Fitting a nanobody to a YceI-like protein from Maribacter

How can a binder cover greasy side chains while satisfying the charges beside them? This site on a YceI-like domain-containing protein from Maribacter poses that problem. Its strands present hydrophobic and aromatic groups among acidic and basic ones, and burying a charge without a partner is costly.

Target: MKNVLKTMLMLLLINFTCLSAQEKKPIDIVDSKISWLGSKSFDIVEHSGSIKFKRGELLFKNSLLVGGEFIVDMNSIIDSKYNSLLTNHLKGGDFFNTEKFPFAYLVITEVNYKSKSKISLKADLIIKGITNSIDFDIEEQPVSETDYRAVFSIDRTKWGIRYGSKSFFEILEDRVISDIIKLNVLLSLAKDKC

Starting nanobody: EVQLVESGGGLVQAGGSLRLSCVASGIPPSKMYVAWYRQPPGNERDWVATILISSKLYADSVKGRFTVSRDNAKNTLYLQMNSLEPEDTATYYCWDIKKNIWGQGTLVTVSS

Backbone model:
């Protein structure tokens, strides 16, 4: 009787811990994408490109998103037209200084479901060693190769990226670079499960 | 006020091991995002490893030899360094990524 009870209790503990454990789901760094859009004054002249993830994961509990962490390879930043002068400038001290700060980080700090497929996130975003809390939405993609999409904007000057900013410098209007960077993030989860 | 103090550096022969400690004050280690950097003599600081809440990342040059961890009861973050090579000689710094606070550094010398 004691051995049967221990066996049943161990089976229950194994099943319970698997069902109740938090599940980390890594992203597929090849199929996941970060697209950026920067512009000159009044969105007349735009530059766009991409940055790659180095690593990322979402954290689930009972099939609900409860967290996530992302590491972005800042040395992977490229211009969509392959302008190496622009890319080198973005990596330099006027912008991201990627030699000193090779990674940006995002850590989800709050998760609030607006619906089954639309989730409001609060996250710490660290760029150039400066942290700001940001708010953005992530949406499940029901018929897509990607699992989630987030579209949001950041004010680069909050991370000390002030080159061409009329908020900080007197600059001729045709030389102004918008403080706003628009981001389009596509996340694909790796096919690993509990 | 948050302060970080590294310790555990010293002289070690190639192939040996050291465990560096980073003691944090004013912030629970479980909420810290920490990176380890090293500065070889006469060179710039190089990234070594990062630990977020649970995610860990290592430079290719140390992957498989170095491990980051934390001990919340001791308010301490660790860099375990195994199979040390002379190229690992550097001053090692811990960095609180969120607060942008650096420790003072601890010197590691790996002799052949």
């Amino acid at each position: 009787m004691k051995n049967v009870l221990k066996t049943m209790l161990m089976l229950l503990l194994i099943n319970f811990t698997c069902l109740s454990a938090q599940e980390k789901k890594p992203i597929d760094i090849v199929d996941s994408k970060i697209s950026w859009l920067g512009s000159k004054s009044f969105d007349i002249v735009e530059h766009s490109g991409s940055i790659k993830f180095k690593r990322g994961e979402l954290l689930f509990k009972n099939s609900l998103l409860v967290g996530g962490e992302f590491i972005v390879d800042m040395n992977s930043i490229i211009d969509s037209k392959y302008n190496s002068l622009l890319t080198n400038h973005l990596k330099g001290g006027d912008f991201f200084n990627t030699e000193k700060f090779p990674f940006a980080y995002l850590v989800i700090t709050e998760v609030n479901y607006k619906s089954k497929s639309k989730i409001s996130l609060k996250a710490d975003l660290i760029i150039k060693g400066i942290t700001n809390s940001i708010d953005f939405d992530i949406e499940e993609q029901p018929v897509s190769e990607t699992d989630y999409r987030a579209v949001f904007s950041i004010d680069r000057t909050k991370w000390g990226i002030r080159y061409g900013s009329k908020s900080f410098f007197e600059i001729l209007e045709d030389r102004v670079i918008s403080d706003i960077i628009k981001l389009n993030v596509l996340l694909s989860l790796a096919k690993d499960k509990c | 006020e948050v302060q970080l103090v590294e310790s555990g550096g010293g002289l070690v022969q190639a192939g040996g091991s050291l465990r560096l400690s980073c003691v944090a004050s004013g912030i629970p280690p479980s909420k810290m995002y920490v990176a380890w950097y090293r500065q070889p003599p006469g060179n710039e600081r190089d990234w070594v490893a990062t630990i977020l809440i649970s995610s860990k990342l290592y430079a290719d040059s140390v992957k498989g030899r170095f491990t980051v961890s934390r001990d919340n009861a001791k308010n301490t973050l660790y860099l375990q360094m195994n199979s040390l090579e002379p190229e690992d000689t550097a001053t090692y710094y811990c960095w609180d990524i969120k607060k942008n606070i650096w420790g003072q550094g601890t010197l590691v010398t790996v002799s052949s």

Numbering runs sequentially along each chain, with no antibody scheme. All structures and outcomes here come from a predictive model and have not been tested experimentally.

Initially, the nanobody's CDR2 lies against target E57, E69, I71 and Y105, while CDR1 and CDR3 meet around target D124 and I126. Each candidate makes replacements in the nanobody and is compared with the baseline, the best design so far, which changes only where stated.

1. Problem: What does L52K/S55Y do in CDR2? Solution: The calculation strongly disfavors it. L52 originally rests against target E69, I71, Y105 and V107, and S55 hydrogen-bonds to target E57 and E69. The candidate has no reliable pose, so its contacts cannot be read, but a charge may fit poorly in leucine's largely hydrophobic surroundings.

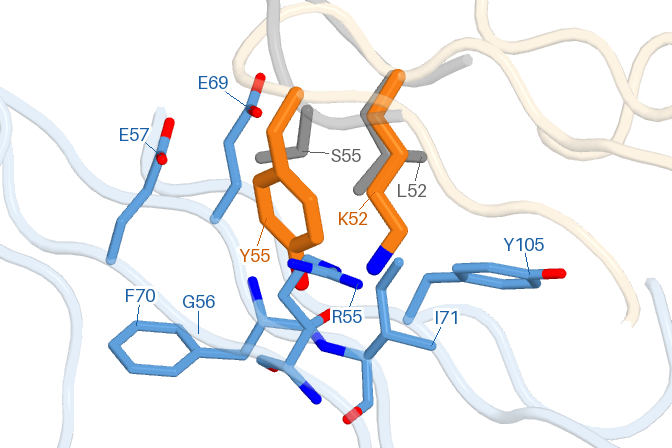
L52K/S55Y laid onto the baseline's pose near target E57, E69, I71 and Y105, with old side chains gray, new ones orange and target residues blue. Throughout, dashed lines are the polar contacts of just the one model drawn; the text follows the consensus of the predictions, so the two can differ.

2. Problem: How does S55K/L57F fare in CDR2? Solution: It is predicted to impair binding greatly. K55 forms a salt bridge with target E57 but loses serine's side-chain hydrogen bond to target E69. F57 trades target K54 and F103 for R55, while binder L52 leaves target I71 and Y105. The ion pair apparently cannot repay the disturbed packing.

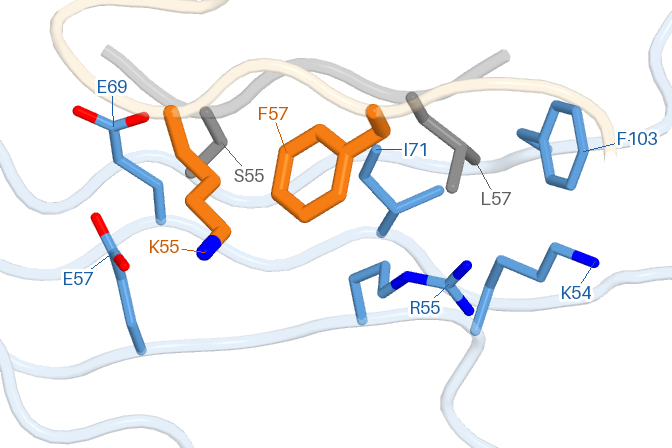
S55K/L57F near target K54, R55, E57, E69, I71 and F103.

3. Problem: What follows from the aromatic pair L52Y/S55F? Solution: This candidate is heavily disfavored by the calculation. Y52 keeps most of leucine's partners, and F55 spreads across the target from R55 to I71 but has no hydroxyl for the glutamates. Binder Y33 also loses target D124 and I126, suggesting that the bulk shifts the nanobody.

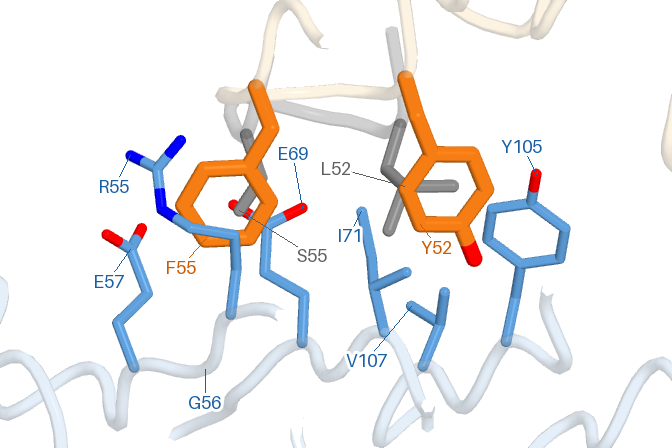
L52Y/S55F near target R55, E57, E69, I71, Y105 and V107.

4. Problem: What happens with Y33H/I97L, in CDR1 and CDR3? Solution: The pair is predicted to impair binding. H33 still touches target V107 and I126 but lacks tyrosine's hydrogen bond to target D124, perhaps because it is shorter. L97 retains isoleucine's contacts with target Y105 and I126, and a backbone bond to target T131 passes to it from binder K98.

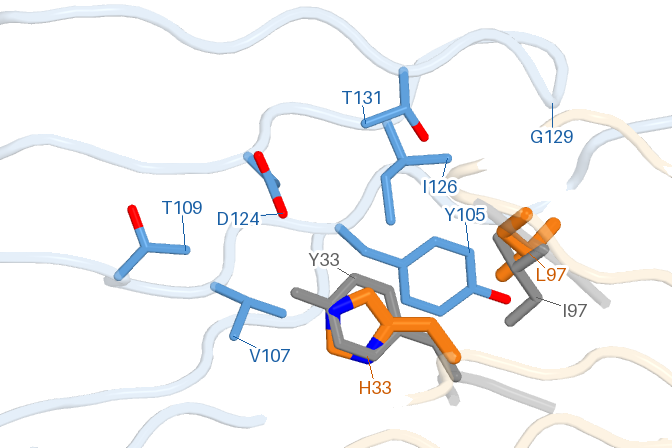
Y33H/I97L near target Y105, V107, D124, I126 and T131.

5. Problem: Does L52R/S55G suit the site? Solution: The calculation disfavors it by a wide margin, and no dependable pose emerges. Arginine puts a charge where leucine meets target I71 and Y105, and glycine removes the hydroxyl serving the target's glutamates. Either could be responsible.

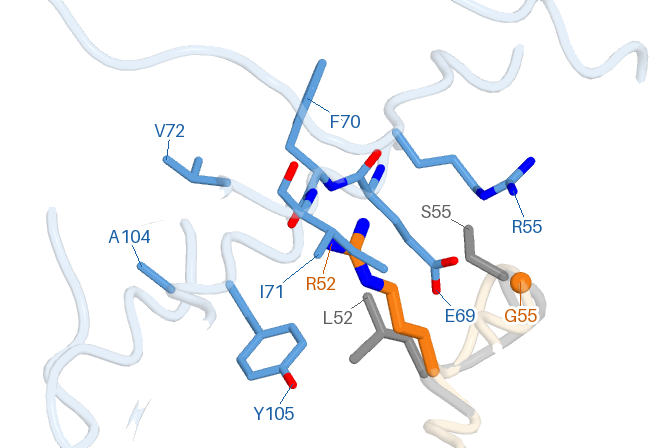
L52R/S55G laid onto the baseline's pose near target E69, I71 and Y105.

6. Problem: What does I53L/S54V do in CDR2? Solution: It is predicted to improve binding and becomes the baseline. V54 gives up serine's side-chain hydrogen bonds to target E57 and E69 and nestles against target K24 and L59. L53 moves its packing from target E69 to V107. Both keep their backbone bonds to target E69. Added nonpolar contact plausibly helps, though neither replacement is tested alone.

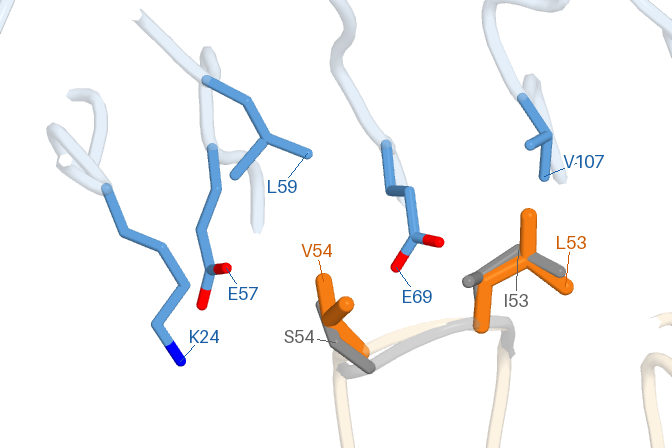
I53L/S54V near target K24, E57, L59, E69 and V107.

7. Problem: How does S55G/L57K compare? Solution: Binding is predicted to be greatly impaired. G55 holds target E69 only through the backbone. K57 abandons leucine's contacts with target I71 and F103 and lies by target K54 and R55, where like charges may repel. Binder T50 also loses target Y105.

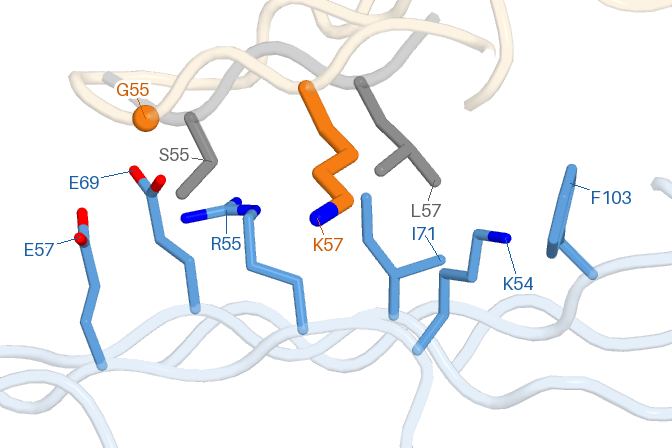
S55G/L57K near target K54, R55, E69, I71 and F103.

8. Problem: What comes of L52K/I97L? Solution: The calculation strongly disfavors it and finds no trustworthy pose. Both original side chains touch target Y105. Since L97 keeps that contact in candidate 4, while every candidate with a charge at binder position 52 lacks a settled pose, lysine is the likelier cause.

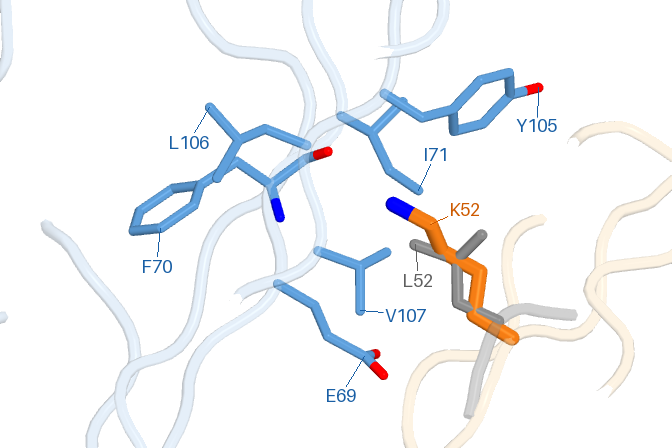
L52K laid onto the baseline's pose near target E69, I71, Y105 and V107.

9. Problem: How does S55T/K56I fare in CDR2? Solution: The calculation favors it, and both replacements join the baseline. T55 hydrogen-bonds to target E57 and E69, whereas the previous baseline's serine reaches only E69. Binder K56 merely grazes target R55, but I56 makes a backbone bond to it. Binder V54 gains a backbone bond to target K24, although binder L57 leaves target F103. The β-branched side chains may steady an extended backbone, but their separate contributions are unknown.

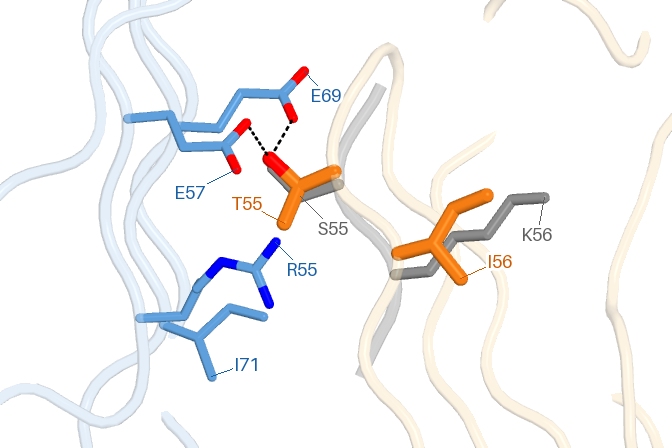
S55T/K56I near target R55, E57, E69 and I71.

10. Problem: What does Y33H/L57Y change? Solution: It is predicted to impair binding. H33 loses target D124 and I126 and only brushes V107. Y57 trades target K54 for R55 and hydrogen-bonds to target E69, while binder T55 loses its side-chain bond to that glutamate. The new hydroxyl may simply displace an existing partner.

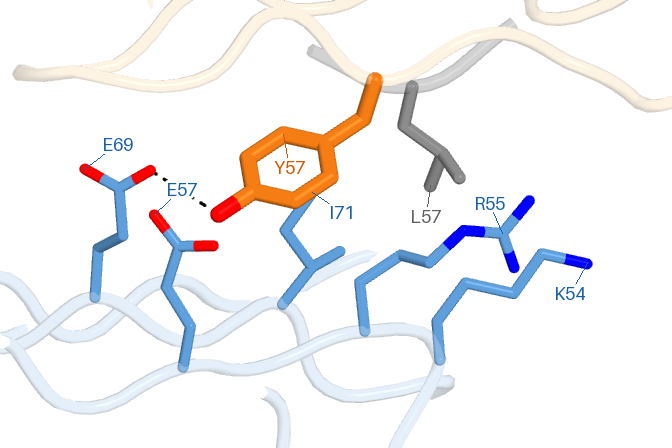
L57Y near target K54, R55, E57, E69 and I71.

11. Problem: What is the effect of Y33W/V54R? Solution: This pair is sharply disfavored by the calculation. W33 covers the same target residues as tyrosine, without the hydrogen bond to target D124. R54 adds salt bridges to target E57 and E69, but valine's backbone bond to target K24 disappears, as does binder T55's bond to target E57. The ion pairs seem insufficient to offset these losses.

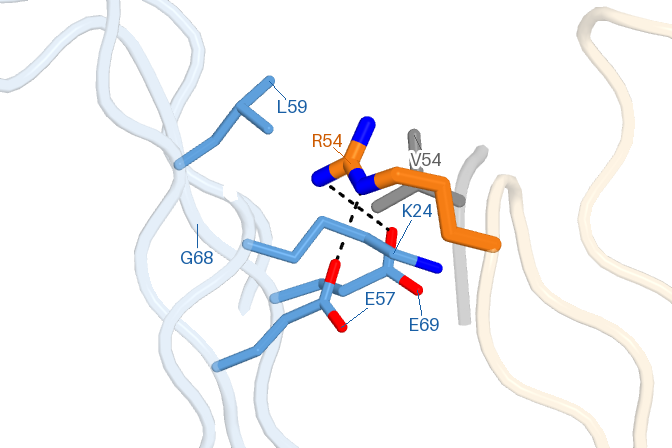
V54R near target K24, E57, L59 and E69.

12. Problem: How does CDR2 respond to L53H/L57P? Solution: The model predicts severely impaired binding. H53 preserves the backbone bond to target E69, and P57 keeps target I71 but loses K54. Binder L52 also parts from target Y105. Proline restricts the backbone and may distort this segment, though histidine could contribute.

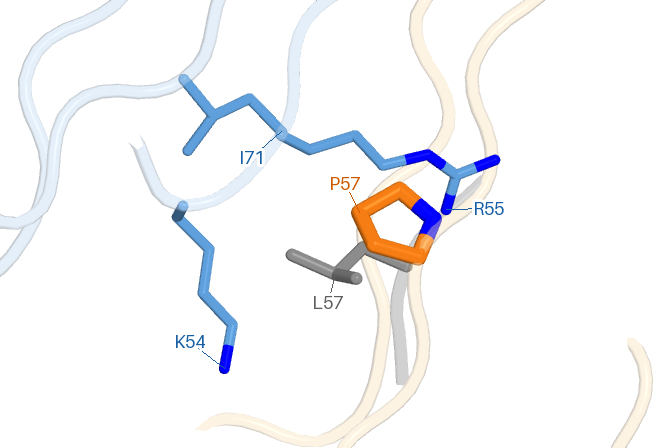
L57P near target K54, R55 and I71.

13. Problem: What happens with Y33N/L57Y? Solution: The calculation strongly disfavors it. N33 has no lasting target contact, Y57 again bonds to target E69, and binder V54 loses its packing against target L59 and E69. This candidate differs from candidate 10 only at binder position 33, so asparagine appears poorer than histidine there, probably because it covers even less of tyrosine's patch.

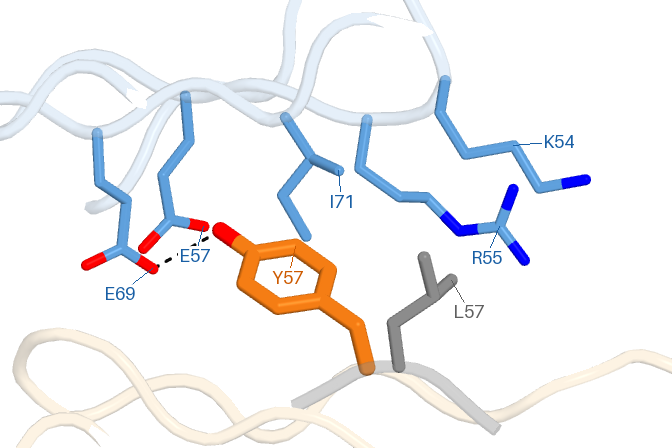
L57Y near target K54, R55, E57, E69 and I71.

14. Problem: Does Y33R/V54S suit the site? Solution: It is predicted to impair binding greatly. R33 forms a salt bridge with target D124 but loses tyrosine's contact with target I126. S54 regains hydrogen bonds to target E57 and E69 while surrendering valine's packing against target K24 and L59. Polar bonds seem a poor exchange for close packing here.

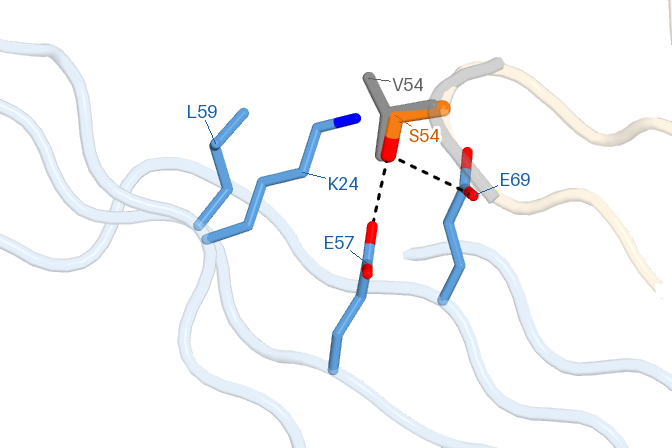
V54S near target K24, E57, L59 and E69.

15. Problem: What follows from L52P/L57I? Solution: It is heavily disfavored by the calculation, with no credible pose to inspect. Both original leucines touch target I71. Isoleucine is a conservative replacement, so suspicion falls on proline, which shortens the side chain and removes a backbone hydrogen-bond donor.

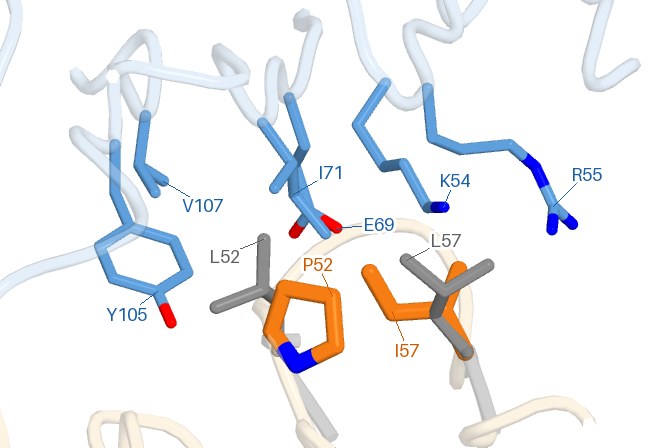
L52P/L57I laid onto the baseline's pose near target K54, E69, I71 and Y105.

16. Problem: How does L57V/K98R, in CDR2 and CDR3, compare? Solution: Predicted binding is essentially unchanged, and the baseline stays. V57 preserves leucine's contacts with target K54 and I71. R98 keeps target T131 but loses lysine's salt bridge to target D124. Binder K31 now pairs with that aspartate, which may compensate.

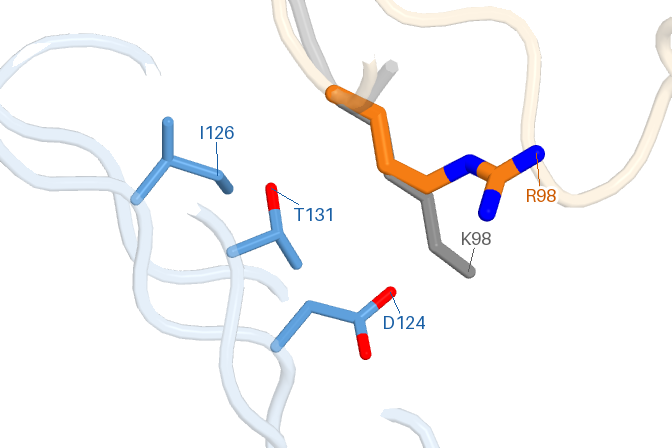
K98R near target D124, I126 and T131.

The best design overall is candidate 9, carrying I53L/S54V/S55T/K56I. It is predicted to bind better than the starting nanobody, and its interface is modelled with confidence.

Final nanobody: EVQLVESGGGLVQAGGSLRLSCVASGIPPSKMYVAWYRQPPGNERDWVATILLVTILYADSVKGRFTVSRDNAKNTLYLQMNSLEPEDTATYYCWDIKKNIWGQGTLVTVSS

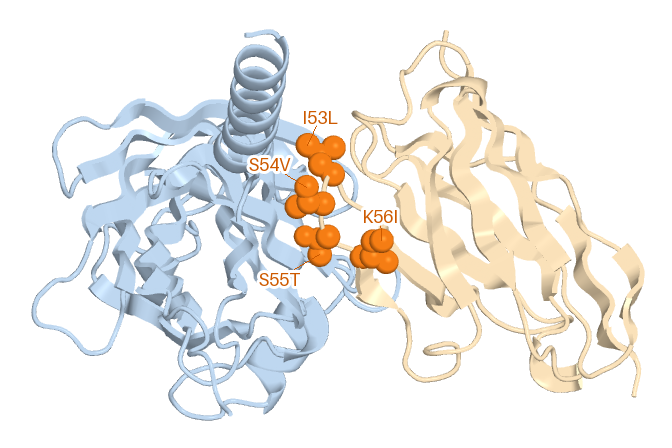
The whole final complex, with the target pale blue, the binder pale orange and side chains that differ from the start as orange spheres.

What does this target want? The predictions favor a CDR2 whose backbone, from binder position 53 to 56, hydrogen-bonds to target K24, R55 and E69. On that segment they favor leucine at 53, valine at 54 against target K24 and L59, threonine at 55 offering a small hydroxyl to target E57 and E69, and isoleucine at 56. Flanking it, they favor leucine at 52 against target I71 and Y105, and a modest aliphatic side chain, leucine or valine, at 57.

Elsewhere, the predictions favor binder Y33, which both covers target V107 and I126 and hydrogen-bonds to target D124. Binder W47 against target F103, I97 against target Y105 and I126, and a basic residue at 98 beside target T131 round out the modelled interface.

The calculation disfavors candidates with charges, aromatic rings or proline at binder positions 52 and 57, those without a small hydroxyl side chain at 55, and those that replace Y33. Because replacements come in pairs, these are inferences about individual positions. A new salt bridge does not rescue any candidate that sacrifices existing packing or hydrogen bonds to a comparable degree as candidates 2, 11 and 14, so the predictions favor keeping those contacts over adding ion pairs.